# Reading an antibody interface with acyl carrier protein

The starting design is an antibody Fv modelled against a bacterial acyl carrier protein, with its heavy chain resting on a largely hydrophobic, helical surface and a light-chain loop alongside.

Target sequence: MEQKIINILSEIKEDETLKNSLSSDSKIIDKVGLDSLQMINFILMVEEAFNIEIDYEEFDFDYLESINSFCNFLKAI

Starting design: VH: EVQLVESGGGLVQPGGSLRLSCAASGFTLRGYTIHWVRQAPGKGLEWLGEIWPLFGIIDYADSVKGRFTISADTSKNTAYLQMNSLRAEDTAVYYCARLYFSREELALDYWGQGTLVTVSS VL: DIQMTQSPSSLSASVGDRVTITCRASQDIRNYLAWYQQKPGKAPKLLIYSASSLESGVPSRFSGSGSGTDFTLTISSLQPEDFATYYCQQVRRLPLTFGQGTKVEIK

The two are predicted to dock like this:
């Protein structure tokens, strides 16, 4: 799961070095940095990759604290 | 029904400040990006910036970066545009709009009615 | 930044005419293109999203086509209420950018 998230972030940022620099504890917001269109694309690619629907009304910013935190959120769906 | 209502426009002198409000109803503003767009008299549309409160995302057009500040108060379901160091070329109708997204759609689907800002001595 | 260029800047047409407006992006935006209608004194109204998808409540005489860099809005049979200015807009990358507009006048 974590490697798929890292690969998606690398594709969105158009930066292959992220595959080597990101890890389980990497902070998505602070370290990667996404604008709104990149965040939308990230969410949609994640929903497709894991066949899930994210409820934005119940979403919490803390879920993006790290790649590990985000994966834990996804597993709870 | 989804609505956006801008307010706070008016006449202001060059170098002055003004704060616009964008009150949302029919949806929870926190979960959507709110975009500010202006239109000078007889001219086209210019994107100014955005806020997505849920993710703490705020972005600005280069033309207003450093002078304008976008914020939101999710408890009031309202976004704000703080405009400082105003110039004559900032004279425009200011709109707020919601960006809707799904697997099929990405567009500014609802716009407010606009509020006129006139910067003149 | 992605520049959006519309053509023509204005046109006059009769009720019942087929009207075509083109929009060109300075780089590939896939299908991330919207069309808006704006009547005098009013806010823009979404017509077409994703280049070709019709927004709910928009008359079927409106259609959009294209992908990549070249896009077209077509009004198959112009009606009196279609007097307006039309804008294309890319939603591929920030900053969001609009075409300069096409003013449609009815004879």

Binder residues carry H: (heavy) or L: (light) and are numbered sequentially along each chain; unprefixed residues belong to the target. CDR-H2 covers Ser36, Met39, Ile43 and Phe59, while CDR-H3 lies against Ile40, Leu44 and Tyr56. CDR-H1 reaches Glu57, and CDR-L3 meets Glu14, Asp35 and Leu37.

All structures and binding changes here are computational predictions, not observations. Each variant is built on and compared with the working design, the best so far.

## 1. H:p.Glu50Arg/H:p.Phe101Leu

Q: H:Glu50 hydrogen-bonds to Ser36, including its backbone, and H:Phe101 packs against Ile40, Leu44 and Tyr56. What follows from changing both?

A: The variant is expected to be a far weaker binder. The model cannot place it reliably. Reversing the charge beside Ser36 may disrupt those bonds, though losing the ring could also contribute.

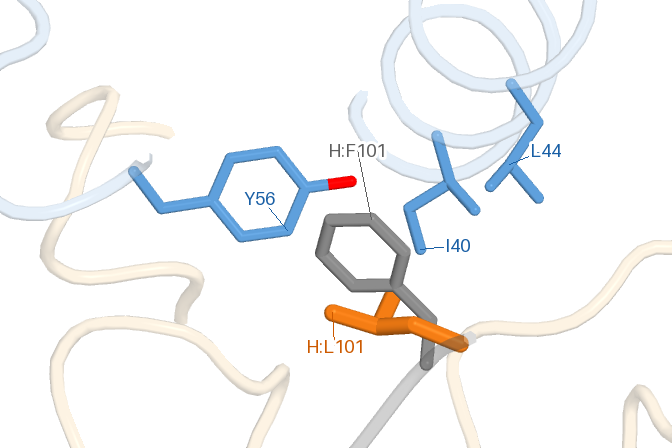
H:p.Phe101Leu near Ile40, Leu44 and Tyr56, with the old side chain gray, the new one orange and target residues blue. Dashes in these pictures mark polar contacts in a single prediction; some don't hold up in repeat predictions, and the text doesn't count them.

## 2. H:p.Gly56Ser

Q: H:Gly56 in CDR-H2 grazes Phe61. Does a small polar side chain matter here?

A: Predicted affinity is essentially unchanged. Serine also only grazes the ring, probably being too short to cover it, and H:Leu54 loses contact with Tyr56.

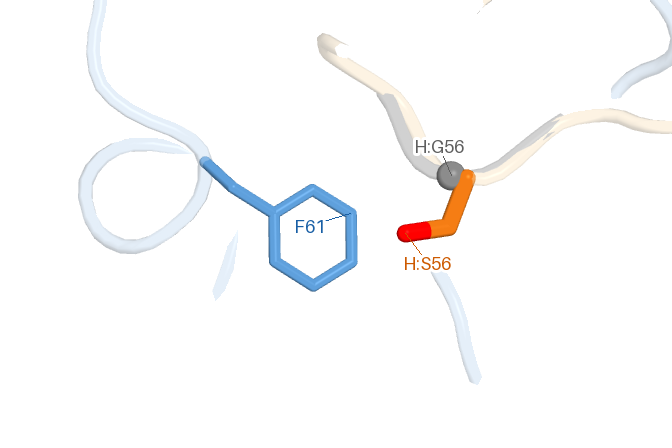
H:p.Gly56Ser beside Phe61.

## 3. H:p.Phe55Tyr/H:p.Ile57Leu

Q: H:Phe55 contacts Met39, Ile43, Phe59 and Leu64; H:Ile57 contacts Asp35, Ser36 and Met39. How do close relatives fare?

A: The variant is predicted to bind about equally well. H:Tyr55 packs against Phe59 and Phe61 and hydrogen-bonds to the Phe59 backbone, while H:Leu57 keeps only Ser36. H:Leu54 loses its packing and H:Glu50 its backbone bond, so gains and losses may cancel.

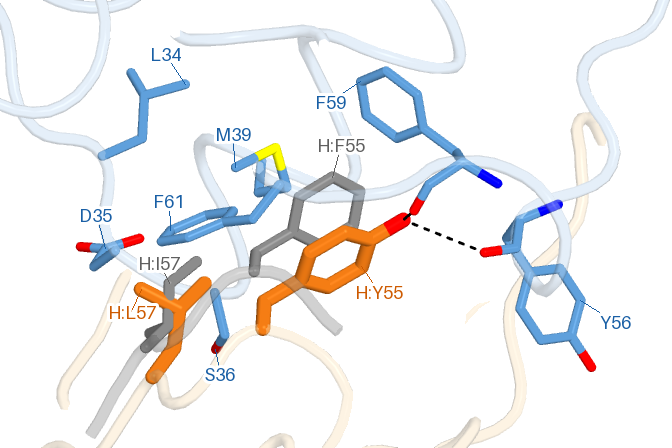
H:p.Phe55Tyr/H:p.Ile57Leu with Ser36, Met39, Phe59 and Phe61.

## 4. L:p.Arg93Asn

Q: L:Arg93 in CDR-L3 forms a salt bridge with Glu14. What happens without its charge?

A: Predicted affinity holds steady. Asparagine loses the bridge and merely brushes Leu37. Water may compete for this ion pair, leaving it little net value.

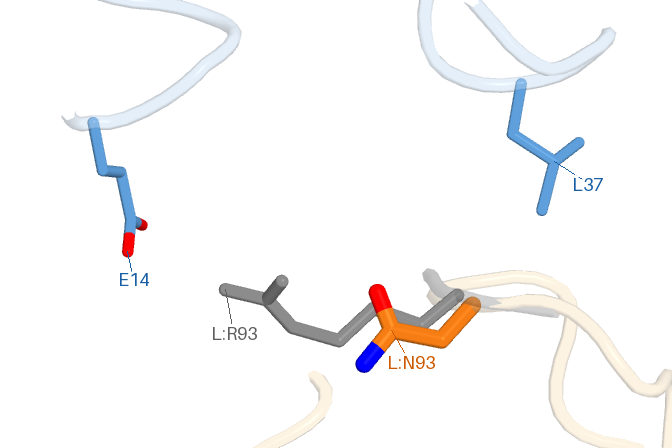
L:p.Arg93Asn with Glu14 and Leu37.

## 5. H:p.Arg103Ser

Q: H:Arg103 in CDR-H3 hydrogen-bonds to the Ile52 backbone. What does shortening it do?

A: The variant is expected to be a comparable binder. Serine makes only faint contact with Leu44, suggesting that the lost bond contributes little.

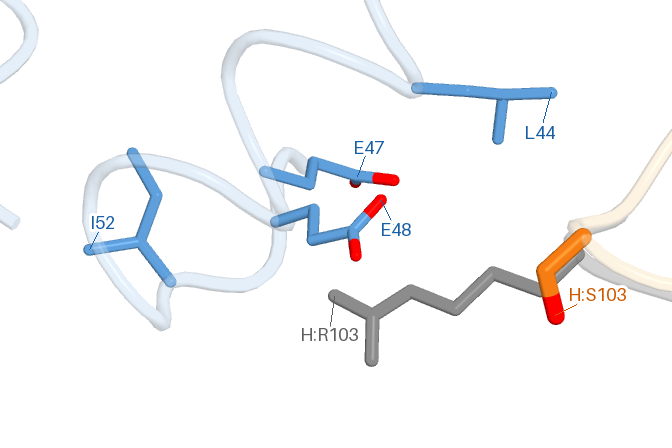
H:p.Arg103Ser near Leu44, Glu47, Glu48 and Ile52.

## 6. H:p.Leu99Ser/L:p.Leu96His

Q: Both leucines lightly touch Leu37, and H:Leu99 also brushes Ile40. How do polar replacements behave?

A: Predicted affinity decreases sharply, and no dependable binding arrangement emerges. Such light contacts do not explain this. The leucines may support the surrounding loops, but their roles cannot be separated here.

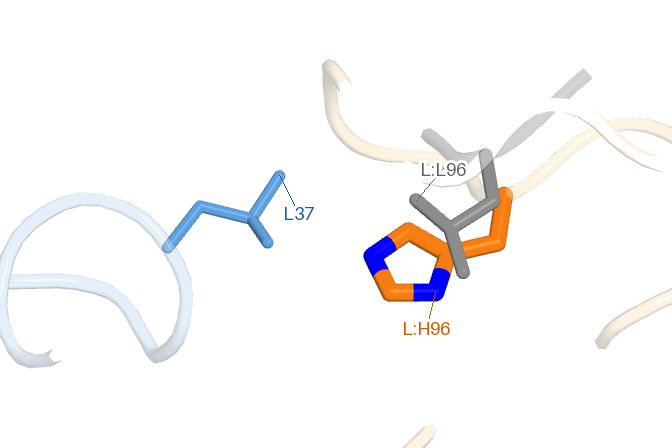
L:p.Leu96His beside Leu37.

## 7. H:p.Gly31Ile/L:p.Arg92Tyr

Q: H:Gly31 in CDR-H1 has no consistent target contact, and L:Arg92 skims Glu14 and Leu37. What do these mutations bring?

A: The variant is predicted to bind more tightly and becomes the working design. H:Ile31 packs against Tyr56 and Glu57, while L:Tyr92 only skims Leu37. Added nonpolar packing is a plausible cause, although neither mutation is tested alone.

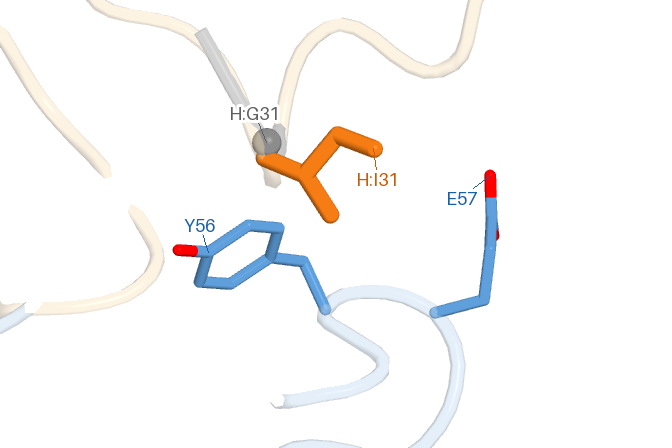
H:p.Gly31Ile with Tyr56 and Glu57.

## 8. H:p.Arg30Gly/H:p.Leu99Ile

Q: H:Arg30 hydrogen-bonds to the Phe59 backbone, and H:Leu99 brushes Leu37 and Ile40. How does this pair affect binding?

A: Predicted affinity decreases. Glycine makes no lasting contact, isoleucine keeps the light ones, and H:Leu106 gains packing against Ile40. The lost bond may be responsible, but isoleucine's different branching could matter too.

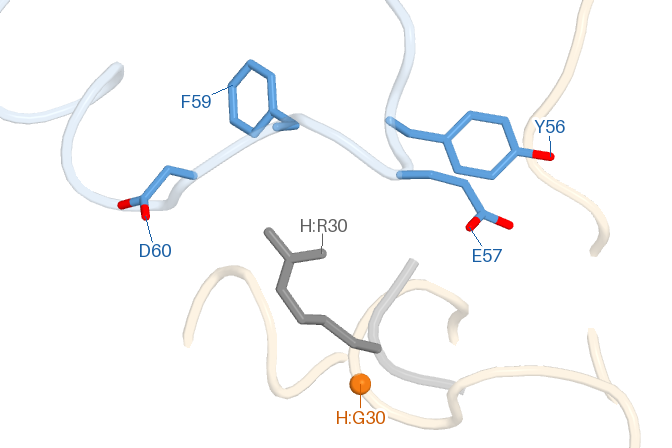
H:p.Arg30Gly near Tyr56, Glu57, Phe59 and Asp60.

## 9. H:p.Leu106Val/L:p.Leu94Asn

Q: H:Leu106 grazes Leu37 and Ile40, while L:Leu94 packs against Asp35 and Leu37. What is the effect of replacing both?

A: A weaker binder is expected. Valine no longer reaches Ile40, asparagine keeps only Asp35, and H:Asp59 now lies close to the like-charged Asp35. Reduced hydrophobic cover and charge repulsion may both contribute.

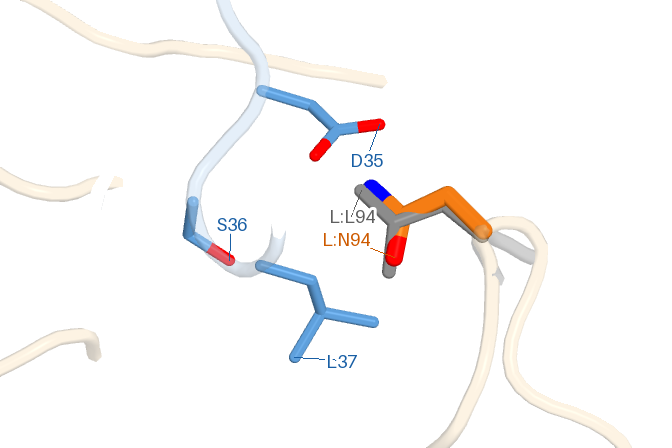
L:p.Leu94Asn with Asp35, Ser36 and Leu37.

## 10. H:p.Thr28Lys/H:p.Glu50Tyr

Q: H:Thr28 just reaches Glu57, and H:Glu50 packs against and hydrogen-bonds to Ser36. How do lysine and tyrosine compare?

A: The variant is predicted to bind much more weakly. Lysine still only grazes Glu57, and tyrosine keeps the Ser36 contacts, but H:Leu54 loses Tyr56 and H:Ile57 loses Ser36. These changes hardly explain so large a drop. Glutamate's charge or shape may matter, since both variants replacing it fare poorly.

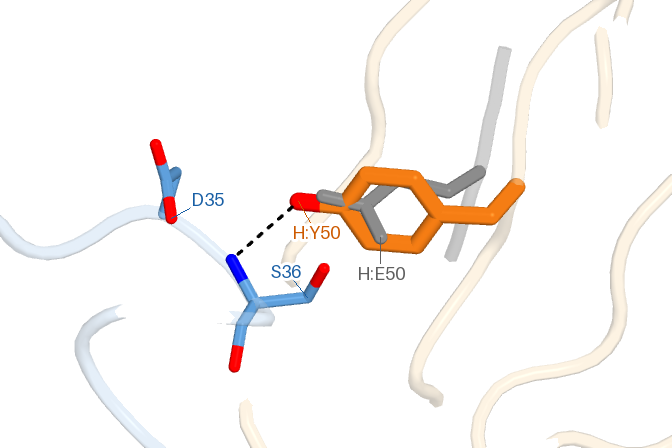
H:p.Glu50Tyr with Asp35 and Ser36.

## 11. H:p.Ile31Lys/H:p.Phe101His

Q: H:Ile31 rests against Tyr56 and Glu57, and H:Phe101 against Ile40 and Tyr56. What if both become more polar?

A: Predicted affinity stays about level. Lysine gives up Tyr56 but forms a salt bridge with Glu57, and histidine preserves the ring's contacts. H:Thr33 gains Ser36 and H:Trp52 gains Tyr56, perhaps compensating for reduced hydrophobicity.

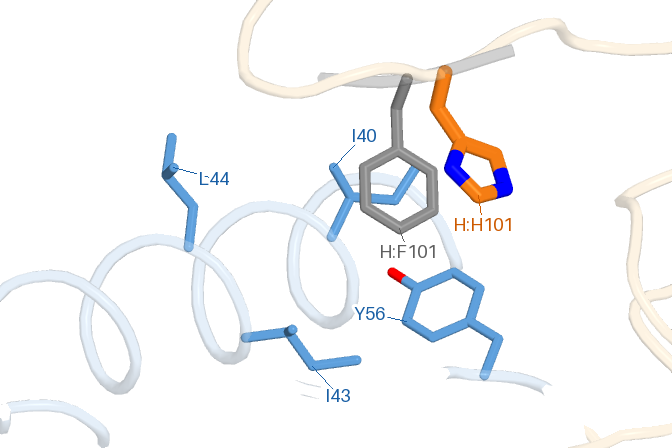
H:p.Phe101His with Ile40, Ile43, Leu44 and Tyr56.

## 12. L:p.Arg93Lys

Q: L:Arg93 pairs with Glu14. How does another positive residue perform?

A: The variant is predicted to bind much as before. Lysine forms no bridge and just brushes Leu37. As with asparagine, the pairing appears dispensable.

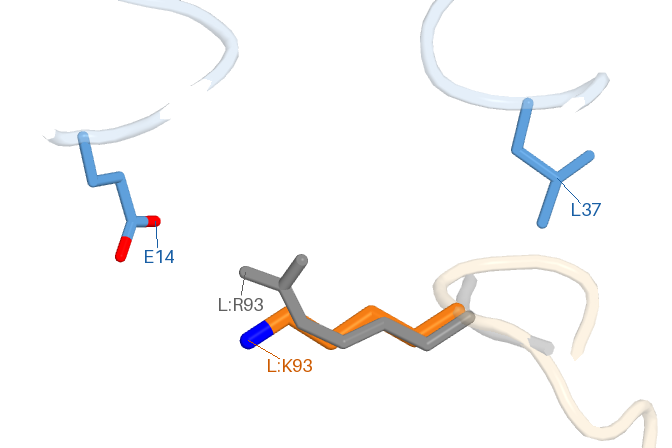
L:p.Arg93Lys with Glu14 and Leu37.

## 13. H:p.Phe55Val/H:p.Arg103Lys

Q: H:Phe55 covers Met39, Ile43, Phe59 and Leu64, and H:Arg103 now forms a salt bridge with Glu48. What do smaller residues do?

A: Predicted affinity changes little. Valine retains Met39 and Leu64, while lysine only skims Leu44. H:Glu50 loses its backbone bond, and H:Arg30 gains one to Tyr56. Partial hydrophobic cover may suffice, possibly helped by that new bond.

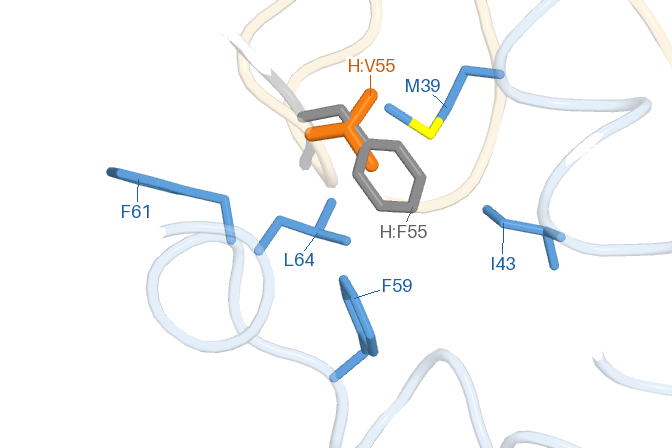
H:p.Phe55Val among Met39, Ile43, Phe59 and Leu64.

## 14. H:p.Thr33Pro

Q: H:Thr33 in CDR-H1 lightly touches Ser36. What does proline do there?

A: This variant is expected to be a stronger binder and is carried forward. Proline packs against Ser36 and H:Leu106 against Leu37, although H:Arg30 loses its Phe59 bond and H:Ile57 its Ser36 contact. The compact ring may fit better while stiffening the loop.

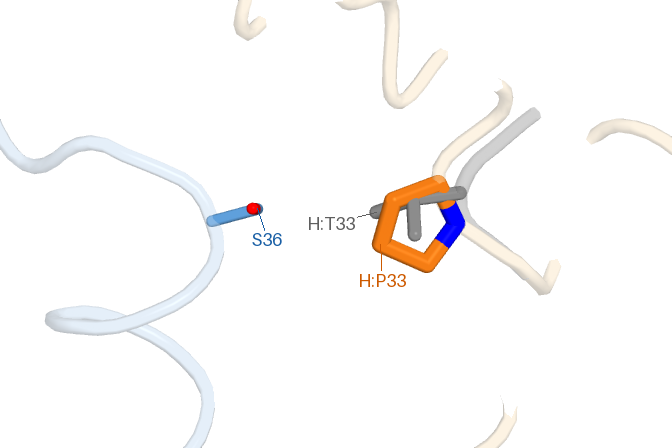
H:p.Thr33Pro beside Ser36.

## 15. H:p.Gly56Arg

Q: H:Gly56 now has no persistent target contact. What happens with a long, charged side chain?

A: Predicted affinity increases, making this the working design. Arginine packs against Phe61. Its reach, and possibly a cation–π interaction, would explain why it helps where serine does not.

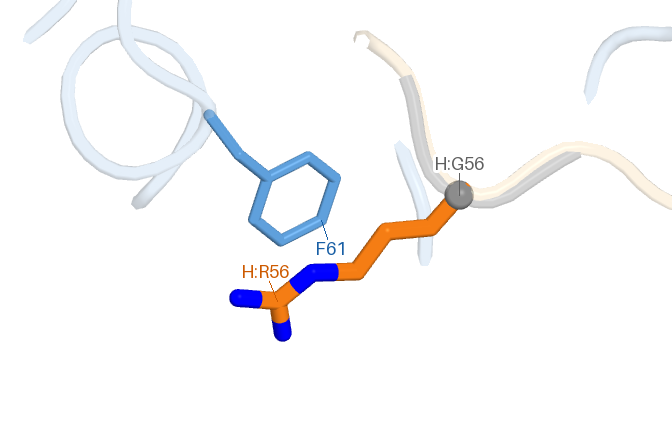
H:p.Gly56Arg beside Phe61.

## 16. L:p.Leu96Trp

Q: L:Leu96 in CDR-L3 grazes Leu37. How does a large aromatic residue fare?

A: The variant is predicted to bind more weakly. Tryptophan packs against Leu37 and H:Ile57 regains Ser36, so contacts alone do not explain the decline. A ring may crowd the junction between the antibody chains, which would also fit the earlier histidine variant.

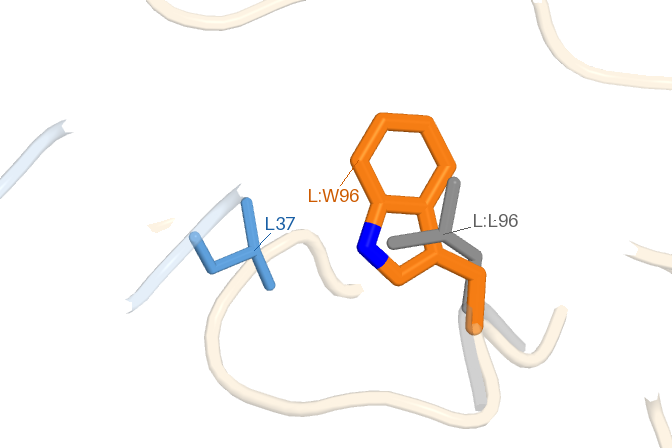
L:p.Leu96Trp beside Leu37.

## What this target wants

The best design is variant 15, combining H:p.Gly31Ile/H:p.Thr33Pro/H:p.Gly56Arg/L:p.Arg92Tyr. Its interface is modelled with confidence, and it is predicted to bind far more tightly than the starting design.

Final design: VH: EVQLVESGGGLVQPGGSLRLSCAASGFTLRIYPIHWVRQAPGKGLEWLGEIWPLFRIIDYADSVKGRFTISADTSKNTAYLQMNSLRAEDTAVYYCARLYFSREELALDYWGQGTLVTVSS VL: DIQMTQSPSSLSASVGDRVTITCRASQDIRNYLAWYQQKPGKAPKLLIYSASSLESGVPSRFSGSGSGTDFTLTISSLQPEDFATYYCQQVYRLPLTFGQGTKVEIK

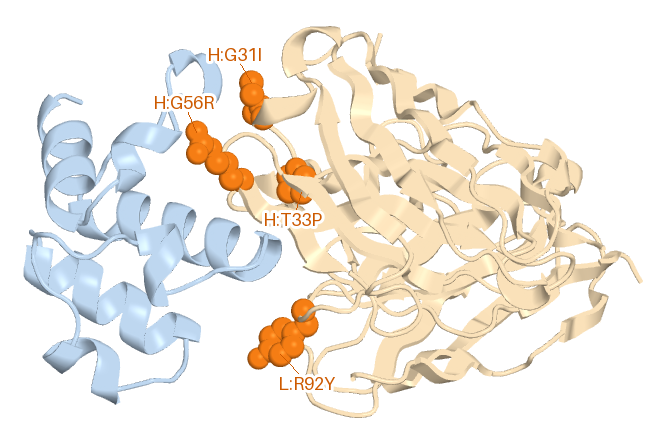
The whole final complex, with the target pale blue, the binder pale orange and side chains that differ from the start as orange spheres.

The predictions favor hydrophobic cover from Leu37 through Met39 and Ile40 to Tyr56 and Phe59, supplied by H:Trp52, H:Leu54, H:Phe55, H:Phe101, H:Leu106 and L:Leu94. They favor compact H:Pro33 against Ser36 and long H:Arg56 against Phe61. H:Ile31 adds packing at Tyr56, though its benefit is seen only alongside L:Tyr92.

Among polar contacts, they favor keeping H:Glu50 at Ser36 and H:Arg30 at the Glu57 and Phe59 backbone, on evidence from paired mutations. The salt bridges of L:Arg93 and H:Arg103 appear optional, and H:Phe55 and H:Phe101 tolerate some substitution.

They disfavor arginine or tyrosine in place of H:Glu50, tryptophan in place of L:Leu96, and paired changes that shrink or add polarity to the leucines around Leu37 and Ile40.